Substitutions in a minibinder against a flavodoxin-like protein

The target was a flavodoxin-like domain-containing protein from Thiotrichales.

Target sequence: MKLKILVIYASRAGSTQGVAQAIAEELVKRGVTVDMRFILDVKDVSTYHAVIIGSAIRSGRWLPEAIKFVKIHQRQLRKRPVAYFAVGITLYDNRQESRDKILAALKPVCDWVEPVDIGLFAGAMRSRRLKFLGRLLIKFLRVPEGDYRDFPAIRAWAEQLLTKIQLLIKE

Starting minibinder: MDPRFREVDSDDEGIRRFLSRNGLIYHLVTITPDRADAEAALDEAARRYPSAVQVQLVRGSDKKYRVFVYYD

The predicted pose of the binder on its target:
């Protein structure tokens, strides 16, 4: 049976979309079909064997549209394997405290739909892509400008996730 | 042959370079190893994104089909 997987991303900032694309590219290596969708363009998930939902992090939380999407679609999402990922600059240093805070903020979402896995990935800090206010925030956070995405880790996560998804669907 | 389909003798990076040279913003909407799924996804993309400048199905040297949607 050929799996069809949906990867949904919230935020039009390139770092989150780039992470979603790396996930999709890795999944297809094992023969699955992957649709990638911006979250506001998704009305129905019922045709997919699995759904992967990712969002940028703002103020330590997923974006409101990602949280609302899971709440609205929870009945359909519960019928298939679901995974979450989060992309945020506060994850650049790989500290457990930063990861624990994000996971705690995701708990209400997980209570609606329990995921098979959660991926936490650093994003990119590019001042030219942020409005003037974002440049001030960068200075306040004291995070150097740069692209902190760990694509090998993202690909490894996606490969391991597909194994979990395939085992669950076979059952 | 569908004029929206293109075969490119390039890997993933070469495909992205080809797509970016026109200055258009592109979004990858489907990746699949299956030709039939790719052709269905191309038709669906054309219906789903009527305001797009173009939809394109590309097959690279890795034998994967990718459907892109372009916006100005």

All structures and effects described here came from computation, and none was measured in an experiment.

Trial 1. D34N changed a binder loop residue that lay against the target's K2 and formed a salt bridge with it. Predicted affinity fell. N34 only grazed K2. Asparagine is about the size of aspartate but neutral, so the missing negative charge was the likely cause.

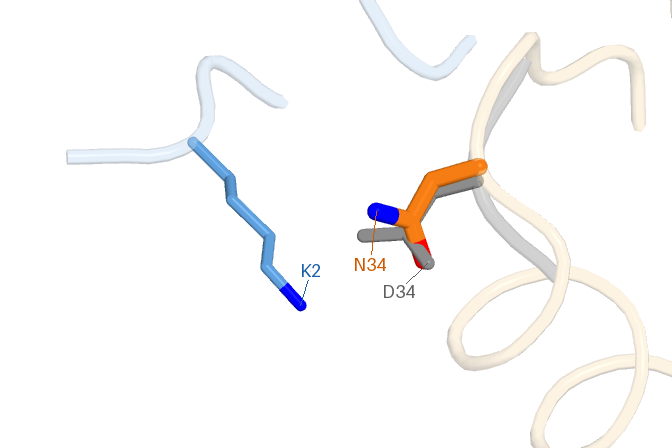
D34N beside the target's K2, with the old side chain in gray, the new one in orange and target residues in blue. Each close-up shows one of several predicted models, with close polar atoms joined by dashes; the text follows the consensus of the predictions, so the two can differ.

Trial 2. D12H and D34R were made together in the starting design. D12, in the first helix, had no regular contact with the target, while D34 paired with the target's K2. The combination was predicted to be severely damaging, and the binder could not be placed reliably. Arginine facing lysine would turn attraction into repulsion, although D12H may also have contributed.

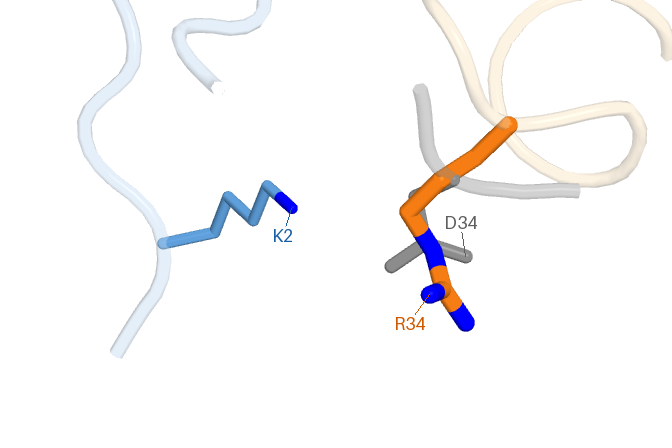
D34R and the target's K2.

Trial 3. L28Y altered the binder's second strand, where leucine rested on the target's Q21 and M36. Predicted affinity dropped sharply. No dependable binding arrangement emerged, perhaps because a large, rigid ring fitted poorly into a space that suited leucine.

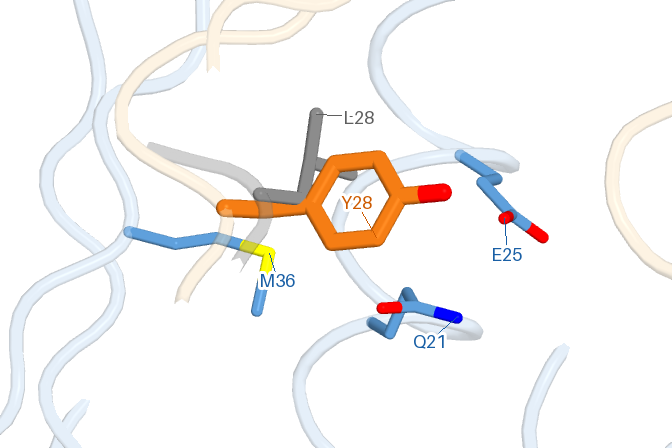
L28Y with the target's Q21, E25 and M36.

Trial 4. E44R, in the second helix, was combined with R66I, in the fourth strand. E44 had sat near the like-charged D35 of the target, and R66 had formed a salt bridge with the target's E25. The pair was predicted to be highly damaging and left the binder's position uncertain. Losing the bridge may have outweighed any relief of repulsion, but neither substitution was tested alone.

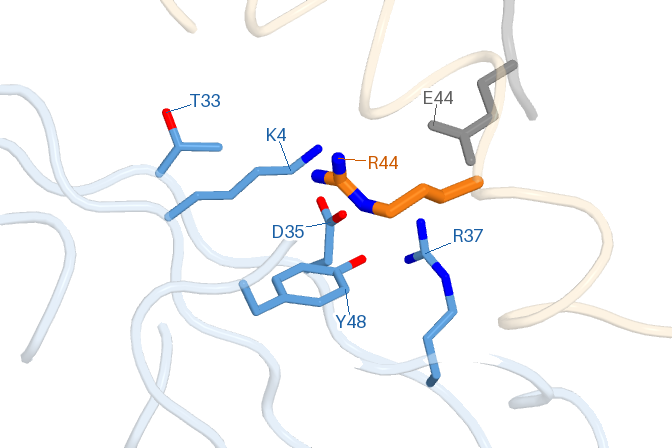
E44R with target residues including T33, D35 and R37.

Trial 5. I31L changed a second-strand residue that packed against A24, E25 and V28 on a target helix and shared a backbone hydrogen bond with the target's V34. Predicted affinity rose, and this variant became the running best. L31 kept those contacts and also reached the target's M36, although the binder's D37 lost its hydrogen bond to the target's T33. Leucine branches one carbon farther from the backbone than isoleucine, which probably let it fill the space between the target's helix and strand more fully.

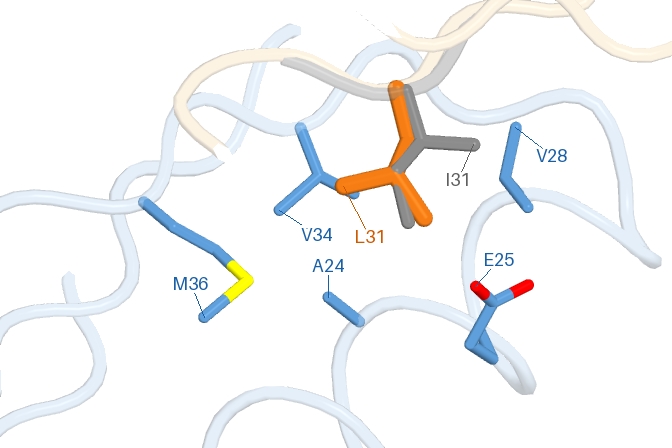
I31L among the target's A24, E25, V28, V34 and M36.

Trial 6. E39R reversed a charge in the second helix, at a position with no lasting target contact. A large fall in predicted affinity followed, and the modelled complex was unreliable. The contacts did not explain this, though an effect on the binder's own fold or overall charge was possible.

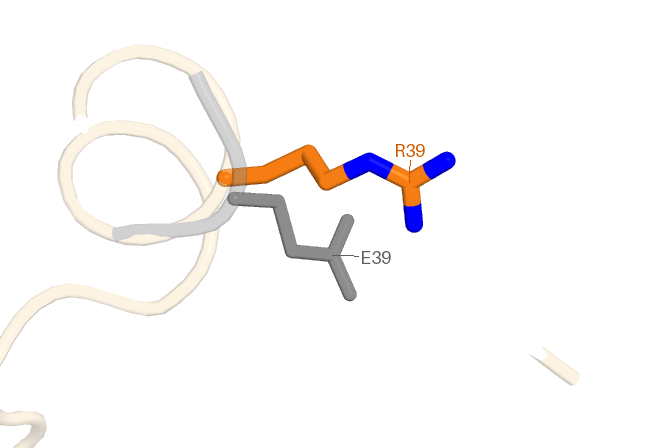
E39R, with no target residue near enough to be drawn.

Trial 7. R16Y and F18R replaced two first-helix residues, neither of which consistently touched the target. Together they were predicted to be advantageous, and both joined I31L in the running best. Y16 lay against the target's Q21 and E25 and hydrogen-bonded to E25, while R18 stayed out of contact. Tyrosine offers both a broad packing face and a hydroxyl for a carboxylate, making it a plausible source of the gain, but the two effects were never separated.

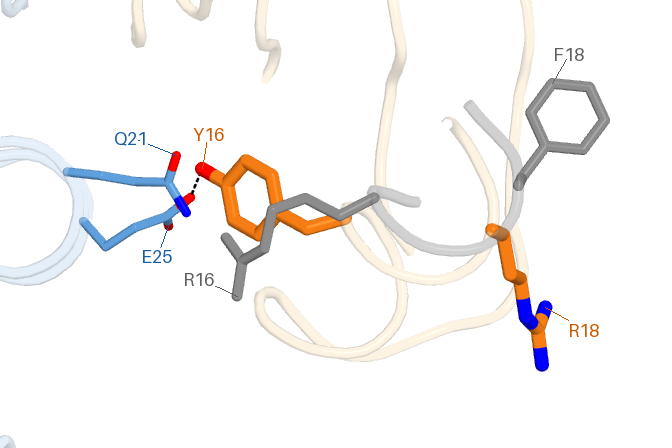
R16Y and F18R, shown with the target's Q21 and E25.

Trial 8. E7Y put an aromatic ring on the first strand, where glutamate had made no steady contact with the target. The substitution was predicted to be damaging. Y7 found no partner either, but the binder shifted and its Y16 lost the hydrogen bond to the target's E25. The cost therefore seemed indirect, and the cause of the shift was unclear.

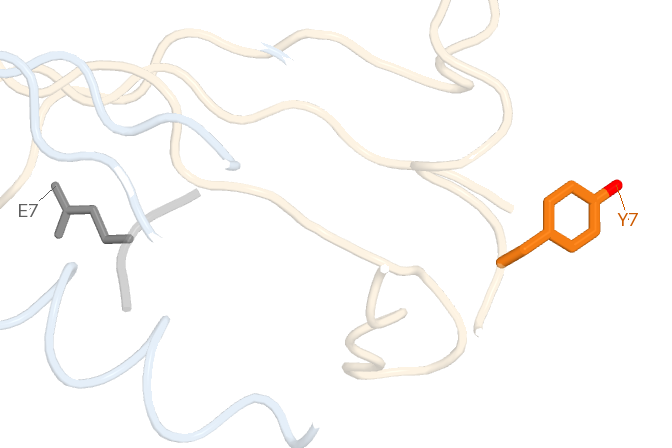
E7Y, with no target residue within drawing range.

Trial 9. L31V shortened the leucine that, in the running best, nestled among the target's A24, E25, V28, V34 and M36. Predicted affinity fell steeply, and no trustworthy placement was found. Valine is still hydrophobic but lacks the reach of leucine or isoleucine, so it probably left the site underfilled.

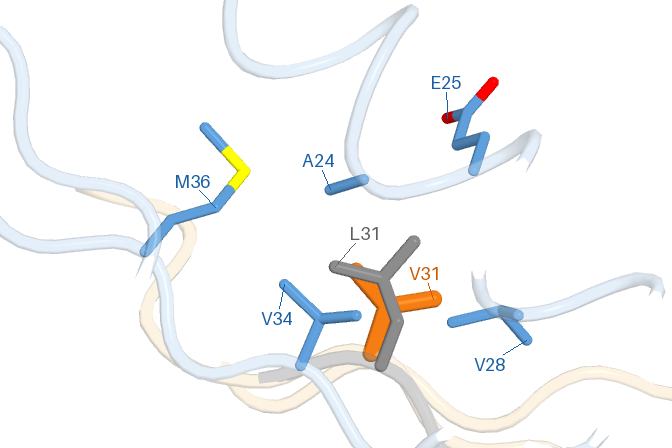
L31V with the target's A24, E25, V28, V34 and M36.

Trial 10. L31T placed threonine at the same position, in place of the leucine bridging the target's helix and strand. This was predicted to be strongly damaging, with the binding geometry left unresolved. Threonine is as short as valine and adds a hydroxyl to a largely nonpolar site. Given the valine result, short reach alone could have accounted for the loss.

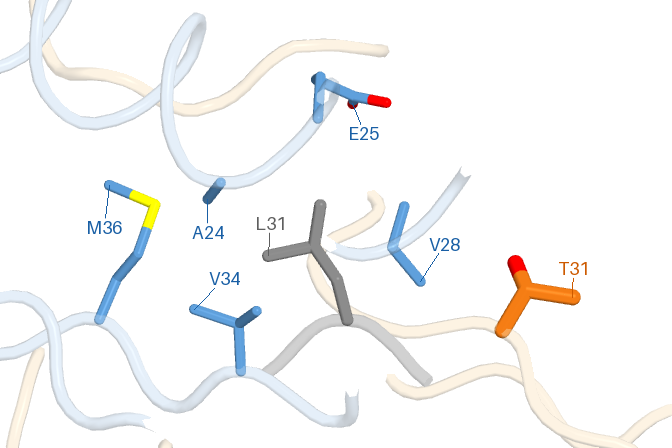
L31T and the surrounding target residues A24, E25, V28, V34 and M36.

Trial 11. D37W replaced a second-helix aspartate that, like the binder's D34, formed a salt bridge with the target's K2. Predicted affinity declined greatly, and the binder had no well-defined position. Tryptophan removed the charge and added considerable bulk, either of which could have disrupted this polar region.

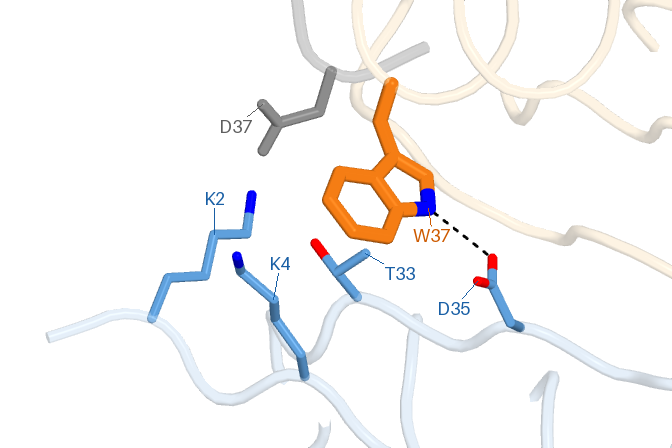
D37W near the target's K2, K4, T33 and D35.

Trial 12. L28E introduced a charge where leucine lay on the target's Q21 and M36. It was predicted to be very damaging and gave no credible complex. A carboxylate is costly to shield from water and is a poor partner for methionine. Taken with L28Y, this suggested that the site favored a medium-sized aliphatic side chain.

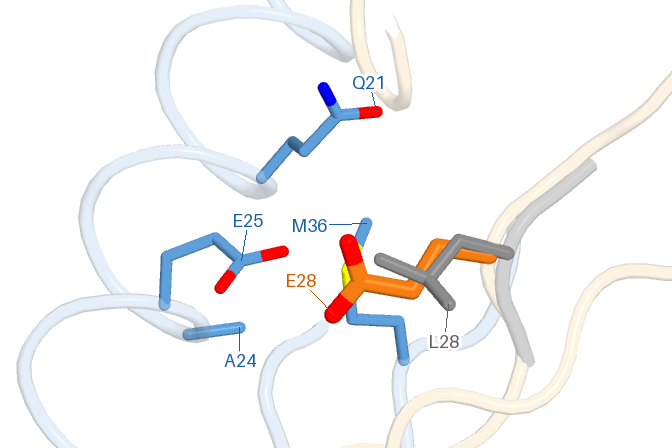
L28E with the target's Q21, A24, E25 and M36.

Trial 13. K64Y changed a fourth-strand lysine that leaned on the target's V28. Predicted affinity fell a long way. Y64 touched both V28 and K29 of the target, and the binder's D37 regained its hydrogen bond to the target's T33, but Y16 lost its bond to the target's E25. The ring may have disturbed how the binder sat along the target helix, so that added contact did not mean a better fit.

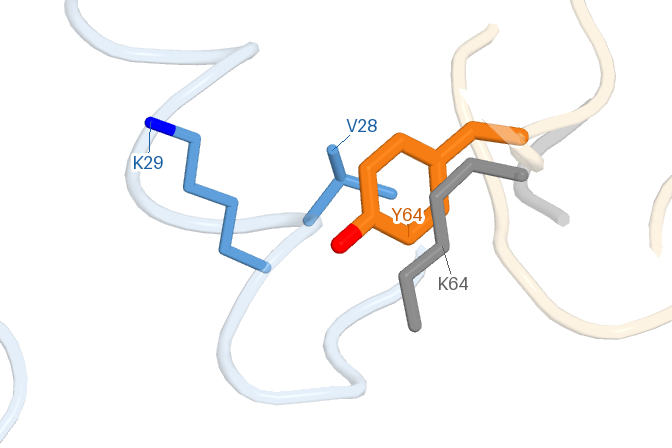
K64Y beside the target's V28 and K29.

Trial 14. R48D reversed the charge of a second-helix arginine that stood close to the target's R37, another positive residue. The swap was predicted to be heavily damaging, and the binder could not be positioned with confidence. Simple charge matching would have suggested the opposite, and the contacts offered no clear explanation. Aspartate is much shorter and less favorable in helices, which may have mattered.

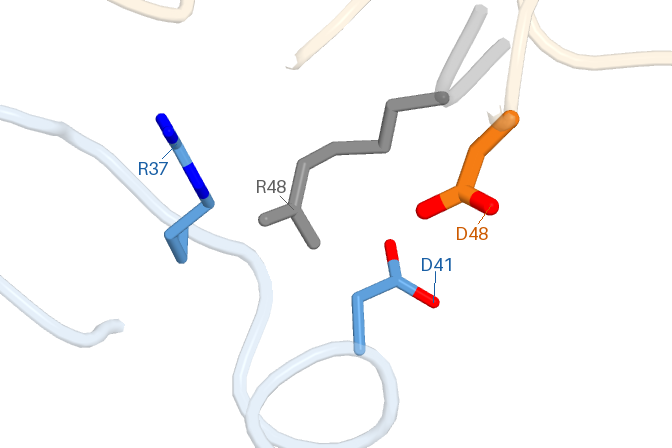
R48D with the target's R37 and D41.

Trial 15. L31Q put a polar amide in place of the leucine seated among the target's A24, E25, V28, V34 and M36. The predicted loss of affinity was large. The binder adopted a different pose, in which Q31 merely brushed the target's R126. Glutamine has ample length, so this result, alongside valine and threonine, implied that the site needed nonpolar character as well as reach.

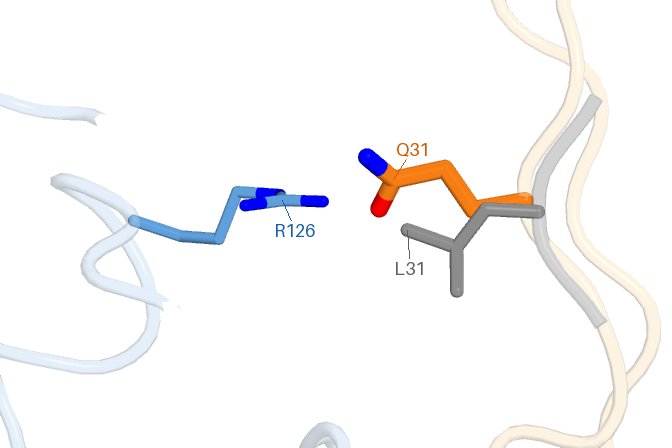
L31Q and the target's R126.

Trial 16. D12E lengthened a first-helix aspartate that, in the running best, had come to lie against the target's E25 despite their like charges. Predicted affinity rose, and the substitution was carried forward. E12 remained next to E25 but also formed a salt bridge with the target's R155. The extra methylene probably brought the carboxylate within range of that arginine.

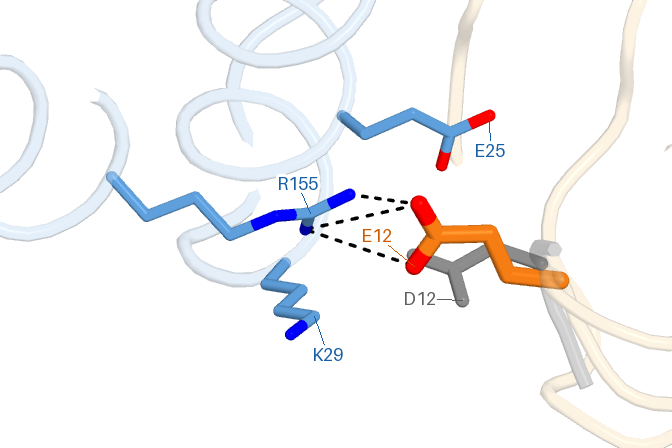
D12E with the target's E25, K29 and R155.

Trial 17. K64T put a short, branched residue in place of the lysine resting on the target's V28. This was predicted to be markedly damaging. T64 still touched V28, but the binder moved, and its D37 and R48 gained hydrogen bonds to the target's T33 and the backbone of the target's D41, respectively. Meanwhile the binder's E12 left the target's E25, and Y16 lost its hydrogen bond there. Since tyrosine at position 64 also cost that bond, lysine's long, flexible chain may have helped keep the binder aligned with the target helix.

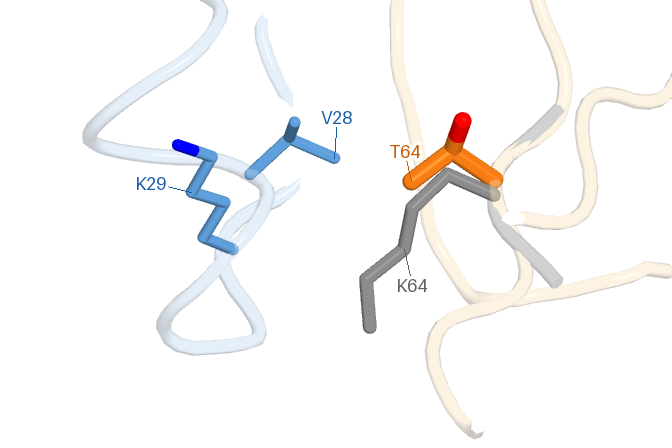
K64T next to the target's V28 and K29.

Trial 18. D43R, in the second helix, and V55I, in the third strand, changed two residues with no persistent target contact. Predicted affinity fell relative to the running best. Neither new side chain engaged the target, so the contacts did not account for the decline, and it could not be assigned to either substitution.

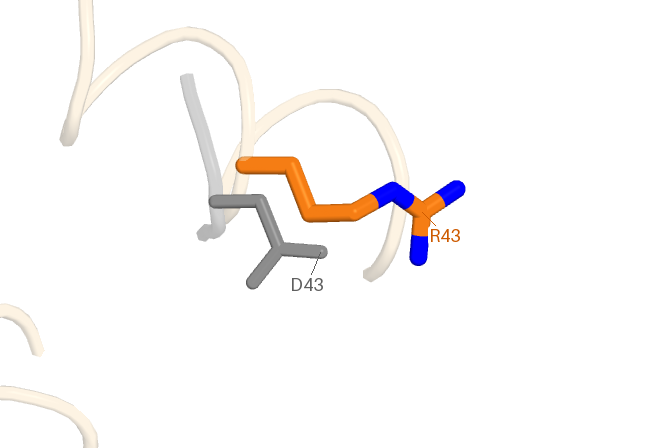
D43R, with no target residue close enough to show.

The best design overall came from trial 16 and carried D12E, R16Y, F18R and I31L. Its interface was modelled with confidence, and its predicted affinity was far above that of the starting design.

Final minibinder: MDPRFREVDSDEEGIYRRLSRNGLIYHLVTLTPDRADAEAALDEAARRYPSAVQVQLVRGSDKKYRVFVYYD

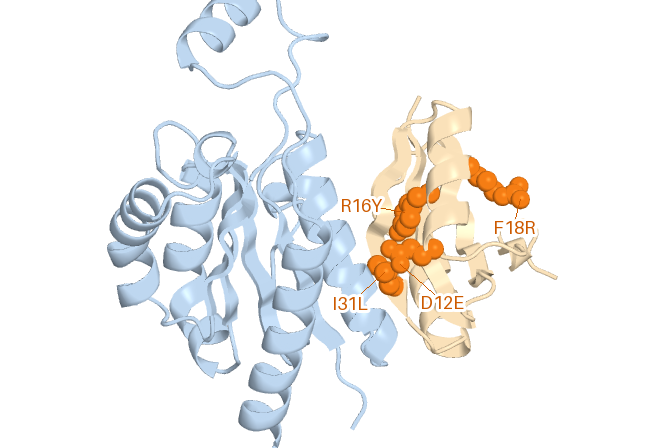
The final complex, with the target in pale blue, the binder in pale orange and the side chains that differ from the start as orange spheres.

The predictions favored a binder that laid its second strand along the target's strand, with backbone hydrogen bonds from V29 to the target's M36 and from L31 to the target's V34. The binder's H27, T30 and T32 added hydrogen bonds to the target's Q17, D35 and T33, respectively, though these positions were never varied. Leucine was the preferred side chain at both 28 and 31. At 31 it outperformed isoleucine, while shorter or polar residues fared far worse, and at 28 neither tyrosine nor glutamate could stand in.

Around that core, the predictions favored acidic residues at binder positions 34 and 37 for the target's K2, and a glutamate at 12 long enough to reach the target's R155. Along the target helix, they favored lysine at 64 against V28, with Y16 and R66 engaging E25, although those last two were changed only in paired substitutions. The changes to avoid were removing the acids near the target's K2, disturbing the leucines or K64, and assuming that a charge reversal was safe because it removed an apparent repulsion, as at R48, or lay away from the interface, as at E39.